The target is a YolD-like protein from Cytophagales, possibly just one domain of it.

Target sequence: MKTVEKIEKEQIKQLKFCRKEVLADKDARKKRDFDLMRAQALGNLLKNKVSITFETADEKVYQVQTTIWAVGSEFVCLKSDISIPINSIIEIE

Starting nanobody, numbered sequentially along the chain: QVQLQESGGGLVQPGGSLRLSCAASGRTGRTFAMGWFRQAPGKGREFVASILLYNLRTDYTDSVKGRFTISRDNAKNTMYLQMNNLKPEDTATYYCARQTTLRDVRNPEDYDHWGQGTQVTVSS

A model of the two together, with the target as the first chain:
Amino acid sequence: MKTVEKIEKEQIKQLKFCRKEVLADKDARKKRDFDLMRAQALGNLLKNKVSITFETADEKVYQVQTTIWAVGSEFVCLKSDISIPINSIIEIE
Amino acid sequence: QVQLQESGGGLVQPGGSLRLSCAASGRTGRTFAMGWFRQAPGKGREFVASILLYNLRTDYTDSVKGRFTISRDNAKNTMYLQMNNLKPEDTATYYCARQTTLRDVRNPEDYDHWGQGTQVTVSS
């Protein structure tokens, strides 16, 4: 059974990620990058939460509701020591 | 909202091939998965195949593995089911369906939109 599991950001540290780009379409990757930058601006300015859907190394899919603190070249930072690899992100709403 | 239209069904001899198409039109929104299901008279809808759109991973029911191939043409917003080495037990109405949120791809109750169906008949 493949379902999206809702998760709290504090539980993300326990998850394992792999170095596999999850989006097959390059245009979808560009849209993801744009959505991340927009979400960072909204989080920093307005404290708005976004919904991030991502895949872990065991191919499970999770969703977290959070503000985005920073967007690096390879990782999105959600809190001081909590991050998600960008290449594991399926969607940001 | 979204409309799904199947095509490509028909009458074929055992061992033959058919390619089904599922075209999506209208306000499509986000699609996480698409699937093919089939229904014989007096039975429920049975999972046949699915494809996850974000990574193109596929899943198949055991009875069609090696014979059926699901694929997608992103440019045409069209999903295909190539059916080879068809058998009389493959006779059914085939439906395409889509999920707008990722749920159980094998469970017909977890699909949001359905096509109207196309008949595939394999006569011996």

All structures and outcomes here come from computation, and no affinity has been measured.

The first step mutates binder arginine 30 to tyrosine, in CDR1, and the predicted verdict is strongly stabilizing for binding. The starting design has no reliable docked position. In the variant, Tyr30 hydrogen-bonds to target Asp25 and lies against it and the helix residues Asp27, Ala28 and Lys31. A ring tipped with a hydroxyl seems to suit this partly polar surface. The variant becomes the current lead.

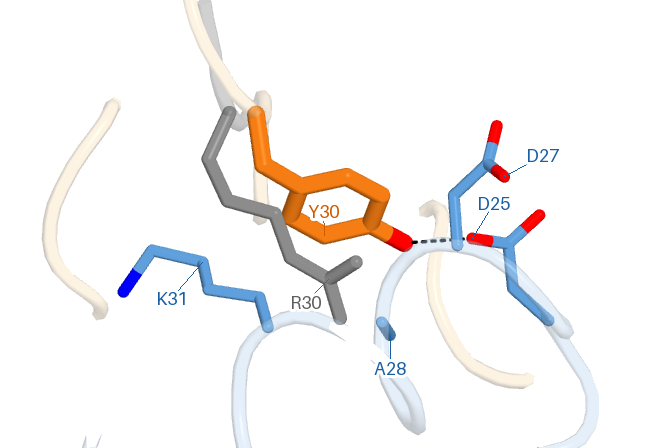
Arginine 30 to tyrosine, with the old binder laid onto the new pose: old side chain gray, new one orange, and target Asp25, Asp27, Ala28 and Lys31 blue. Each close-up shows one of several predicted models, with close polar atoms joined by dashes; the text counts only contacts that most of the models share.

Relative to the current lead, threonine 101 to isoleucine in CDR3 weakens the predicted interaction. Thr101 hydrogen-bonds to target Glu91, whereas isoleucine, with no hydroxyl, only grazes Glu91 and Glu93. Binder Tyr30 also loses touch with target Asp27. This acidic stretch of strand probably needs a polar partner, and Thr101 stays.

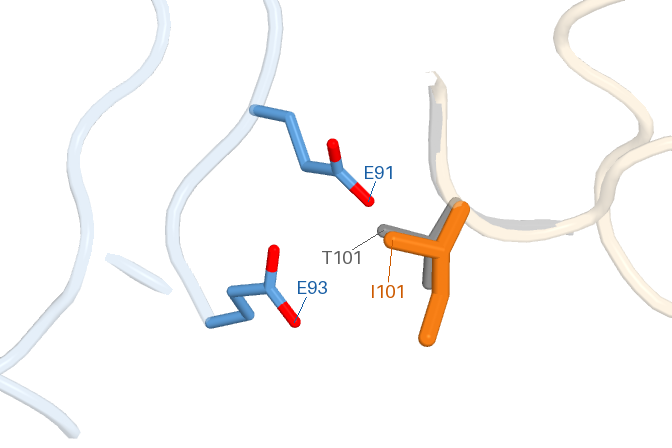
Threonine 101 to isoleucine, beside target Glu91 and Glu93.

With tyrosine 30 to arginine and arginine 106 to leucine together, predicted binding deteriorates sharply. No dependable pose remains. Arg106, in CDR3, only brushes target Met1 in the lead, so undoing the Tyr30 contacts is the likelier cause, though the pair does not separate the effects. Both mutations are dropped.

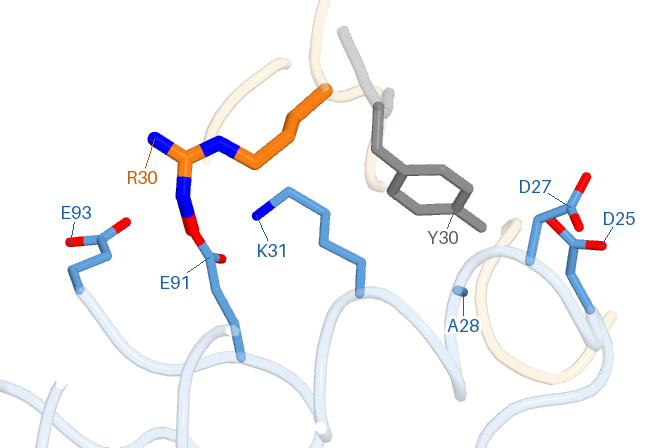
Tyrosine 30 to arginine, with target Asp25, Asp27, Ala28, Lys31, Glu91 and Glu93.

Mutating leucine 102 to valine in CDR3 gives a binder expected to hold the target far more loosely. Leu102 nestles against target Val4 and Ile90 while its backbone hydrogen-bonds to Glu91, and the variant has no convincing placement. Valine is also hydrophobic, but may be too short to reach these partners. Leucine stays.

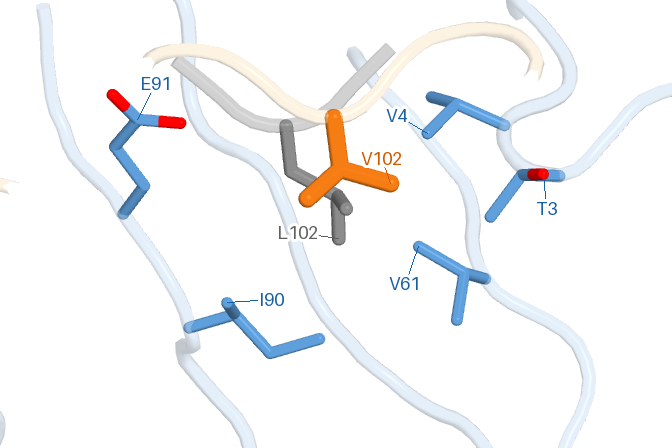
Leucine 102 to valine, laid onto the earlier pose, near target Thr3, Val4, Val61, Ile90 and Glu91.

The next mutation is arginine 57 to tyrosine in CDR2, and the computed verdict is strongly destabilizing. Arg57 forms salt bridges with target Glu55 and Glu59. A neutral ring cannot replace that charge pairing, which plausibly explains why the docking becomes uncertain. The lead keeps arginine.

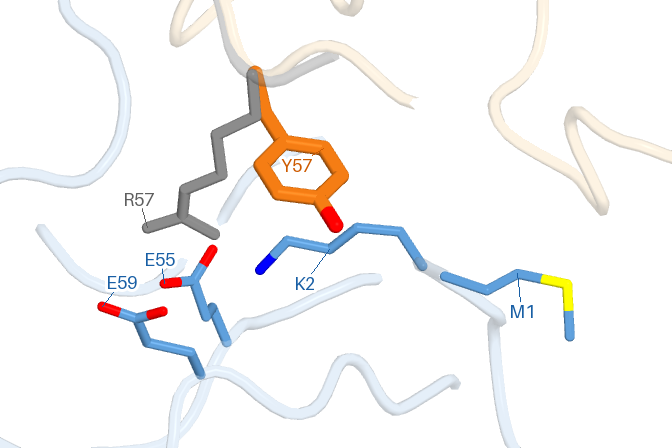
Arginine 57 to tyrosine, with target Met1, Lys2, Glu55 and Glu59.

Compared with the current lead, leucine 53 to histidine in CDR2 makes the modelled interaction much weaker. Leu53 only skims target Asp25, histidine makes no lasting contact, and binder Tyr30 slips off target Asp27. These small changes hardly explain so large a loss, though leucine may help shape the loop. It stays.

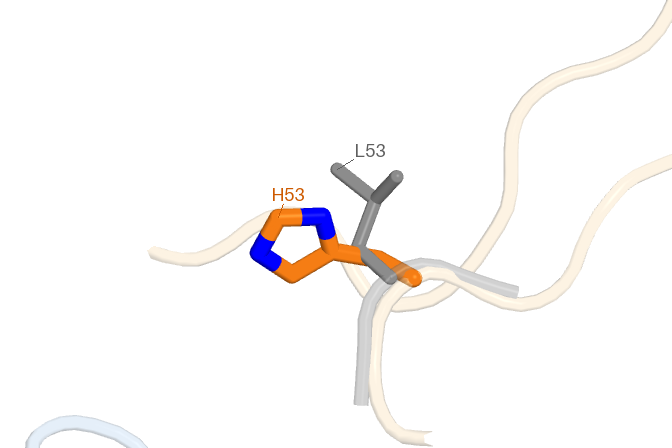
Leucine 53 to histidine, with no target residue near enough to draw.

For the leucine 56 to tyrosine variant, also in CDR2, predicted binding improves. Leu56 has no stable partner on the target, while Tyr56 rests against Ala24 and hydrogen-bonds to Asp25. The longer, polar-tipped side chain appears to reach the same target loop that binder Tyr30 engages. This becomes the current lead.

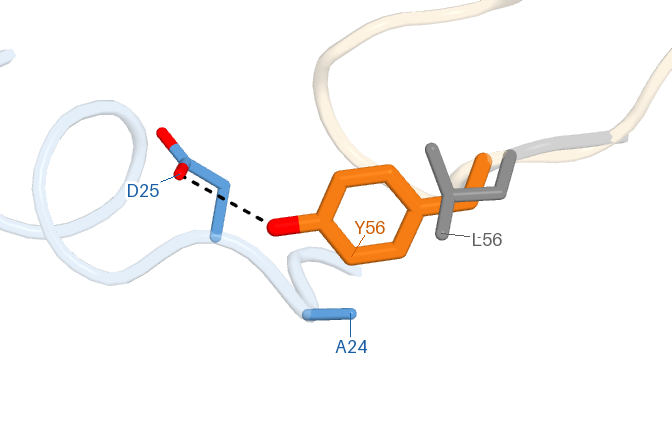
Leucine 56 to tyrosine, beside target Ala24 and Asp25.

Leucine 102 to valine, now on the Tyr56 lead, is predicted to bind far more loosely. Again the variant cannot be placed with confidence, whereas Leu102 contacts target Val4, Ile90 and Glu91. The added tyrosine evidently does not compensate for the shorter side chain, and the lead stands.

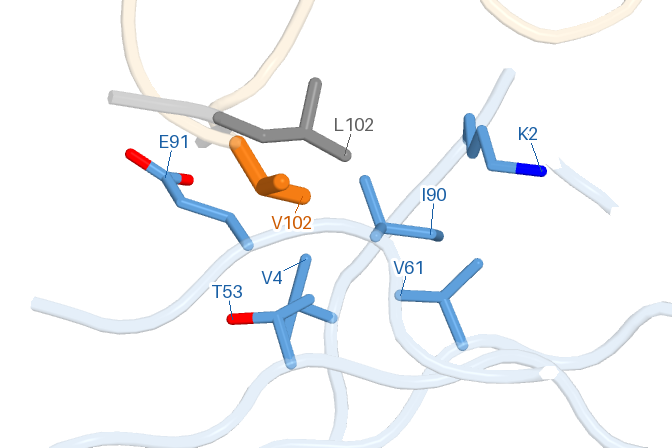
Leucine 102 to valine, with target Lys2, Val4, Thr53, Val61, Ile90 and Glu91.

This step pairs tyrosine 30 to arginine with asparagine 55 to leucine, and the predicted effect is strongly destabilizing. The binder no longer docks reliably. Asn55, in CDR2, only lightly touches target Val22, Ala24 and Glu55. Losing Tyr30's hold on Asp25 and the helix could be enough, so the leucine cannot be judged separately. Neither mutation is kept.

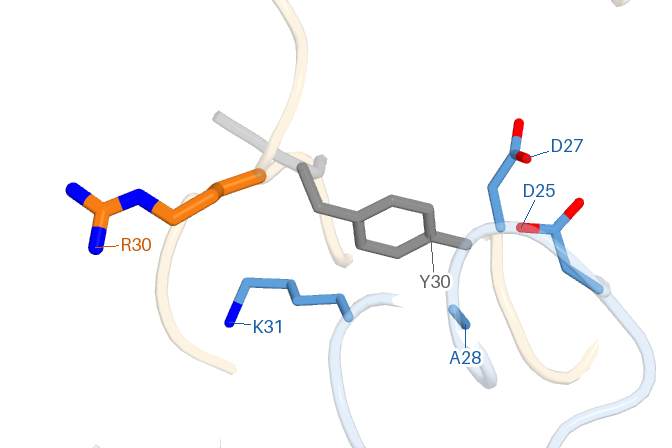
Tyrosine 30 to arginine, laid onto the earlier pose, near target Asp25, Asp27, Ala28 and Lys31.

Against the current lead, tyrosine 30 to proline makes the computed interaction far weaker. No trustworthy pose survives. Proline, like arginine, lacks the flat aromatic face and hydroxyl that tyrosine offers to target Asp25 and the helix, and it may also constrain CDR1. Tyr30 stays.

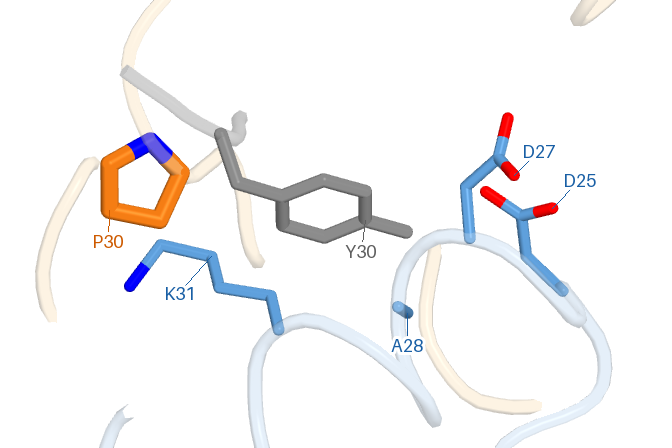
Tyrosine 30 to proline, with target Asp25, Asp27, Ala28 and Lys31.

With leucine 52 to valine plus asparagine 55 to valine, binding is expected to deteriorate greatly. The pose becomes uncertain, although Leu52 has no persistent target contact and Asn55 only marginal ones. The contacts do not account for this; the beta-branched valines might distort CDR2. Neither can be blamed alone, and both are discarded.

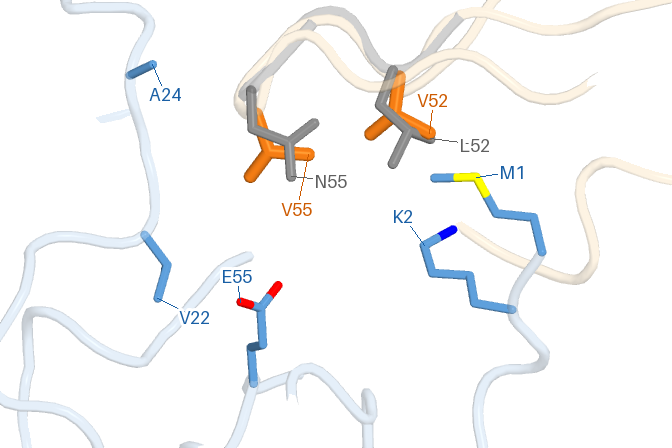
Leucine 52 to valine and asparagine 55 to valine, laid onto the earlier pose, near target Met1, Lys2, Val22, Ala24 and Glu55.

Mutating threonine 31 to isoleucine in CDR1 gives a binder predicted to hold the target about as well as the current lead. Neither side chain makes steady contact with the target, so the added hydrophobic bulk seemingly has nothing to meet. Threonine is retained.

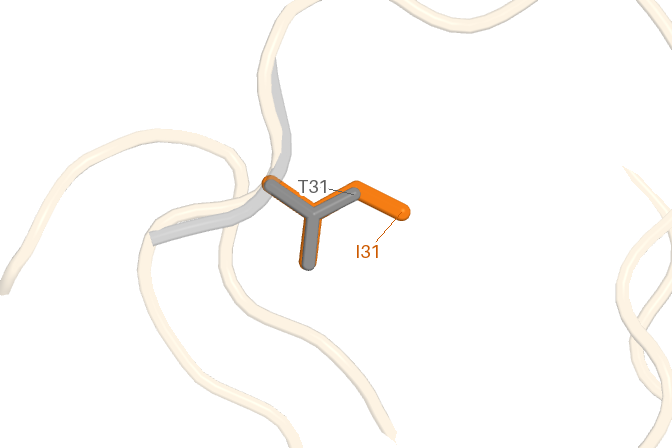
Threonine 31 to isoleucine, with no target residue within drawing range.

For phenylalanine 32 to tyrosine in CDR1, the modelled verdict is stabilizing. Phe32 already sits against target Lys31, Ile90 and Glu91, spanning helix and strand. Tyrosine preserves that fit and adds a hydrogen bond to Lys31, the likely source of the gain. The variant becomes the current lead.

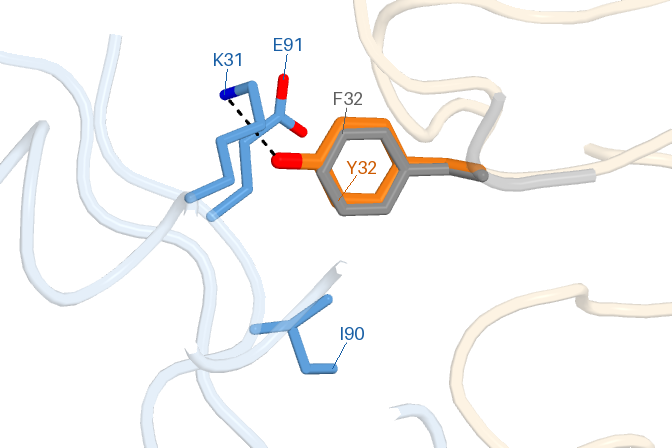
Phenylalanine 32 to tyrosine, among target Lys31, Ile90 and Glu91.

Relative to that lead, threonine 101 to histidine together with valine 105 to serine strengthens the predicted interaction. His101 keeps the hydrogen bonds that Thr101 makes in this lead to target Glu91 and Glu93, and now lies against Glu93 as well as Glu91. Val105's backbone bond to target Thr3 gives way to a backbone-to-backbone bond between Ser105 and target Lys2. Binder Asp104 gains contact with Thr3 and a hydrogen bond to the Val4 backbone, while Leu102 leaves Val4. CDR3 appears to resettle along the target's N-terminus. Neither mutation can be credited alone, and both carry forward.

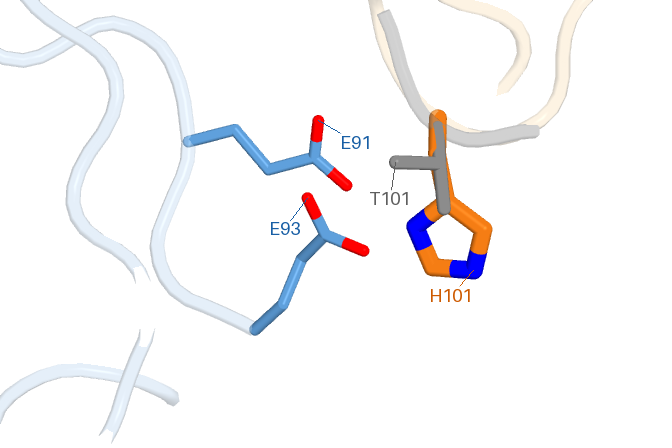
Threonine 101 to histidine, beside target Glu91 and Glu93.

For the tyrosine 54 to tryptophan variant in CDR2, predicted binding deteriorates. Tryptophan keeps tyrosine's contacts with target Leu23 and Ile90 and its backbone bonds with Ala24 and Asp25, and even reaches Val22. However, binder Ser105 loses its backbone bond with target Lys2. The larger ring may shift the binder enough to outweigh the added contact, and Tyr54 stays.

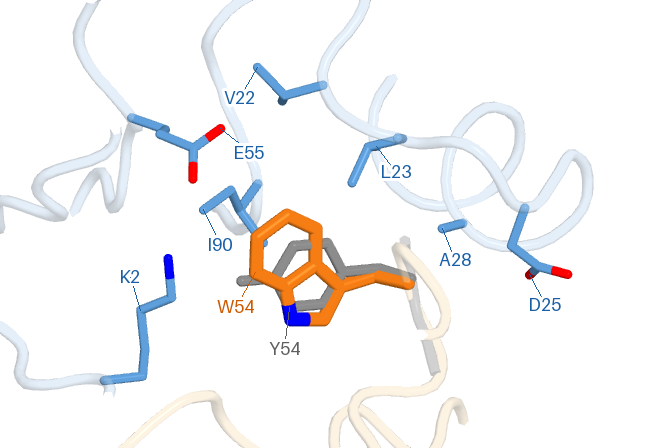
Tyrosine 54 to tryptophan, with target Lys2, Val22, Leu23, Asp25, Ala28, Glu55 and Ile90.

Mutating histidine 101 to lysine gives a binder expected to hold the target far more loosely. Despite its complementary charge, lysine only grazes target Glu91 and loses histidine's hydrogen bonds to Glu91 and Glu93. Binder Asp104 and Ser105 also let go of target Lys2, Thr3 and Val4. A long, flexible side chain probably positions CDR3 less well than a compact polar one. His101 stays.

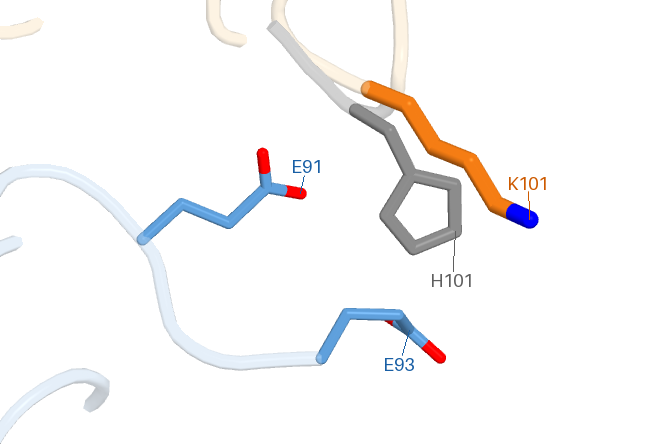
Histidine 101 to lysine, beside target Glu91 and Glu93.

The best design overall carries Tyr30, Tyr32, Tyr56, His101 and Ser105. It has a confidently modelled interface and is predicted to bind far better than the start.

Final sequence: QVQLQESGGGLVQPGGSLRLSCAASGRTGYTYAMGWFRQAPGKGREFVASILLYNYRTDYTDSVKGRFTISRDNAKNTMYLQMNNLKPEDTATYYCARQTHLRDSRNPEDYDHWGQGTQVTVSS

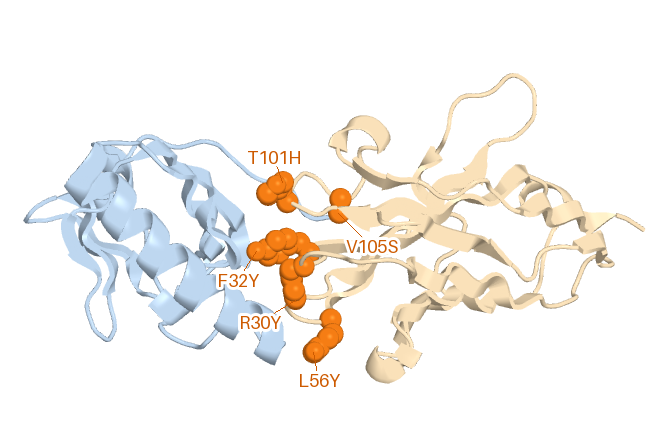
The final complex, with the target pale blue, the binder pale orange and the side chains that differ from the start as orange spheres.

Against this target, the predictions favor tyrosines around the Asp25 loop and the adjoining helix. Binder Tyr30 is central, Tyr56 adds a hydrogen bond to target Asp25, and Tyr32 adds one to target Lys31. Target Ile90 is met by binder Tyr32, Tyr54 and Leu102, where size seems to matter: leucine is preferred to valine at 102, and tyrosine to tryptophan at 54.

The target's glutamates favor well-placed polar partners. Binder Arg57 pairs with Glu55 and Glu59, and position 101 suits a compact hydrogen-bonding residue facing Glu91 and Glu93, with histidine doing best when accompanied by Ser105. In the final model, binder Arg103 also forms a salt bridge with Glu93, while binder Asp59, Asp104 and Ser105 bond to the backbone of the target's N-terminus.

The predictions argue against arginine or proline at binder position 30, tyrosine at 57, and isoleucine or lysine at 101. They also disfavor histidine at 53 and the pair of valines at 52 and 55, a sign that CDR2 residues with little direct contact can still matter.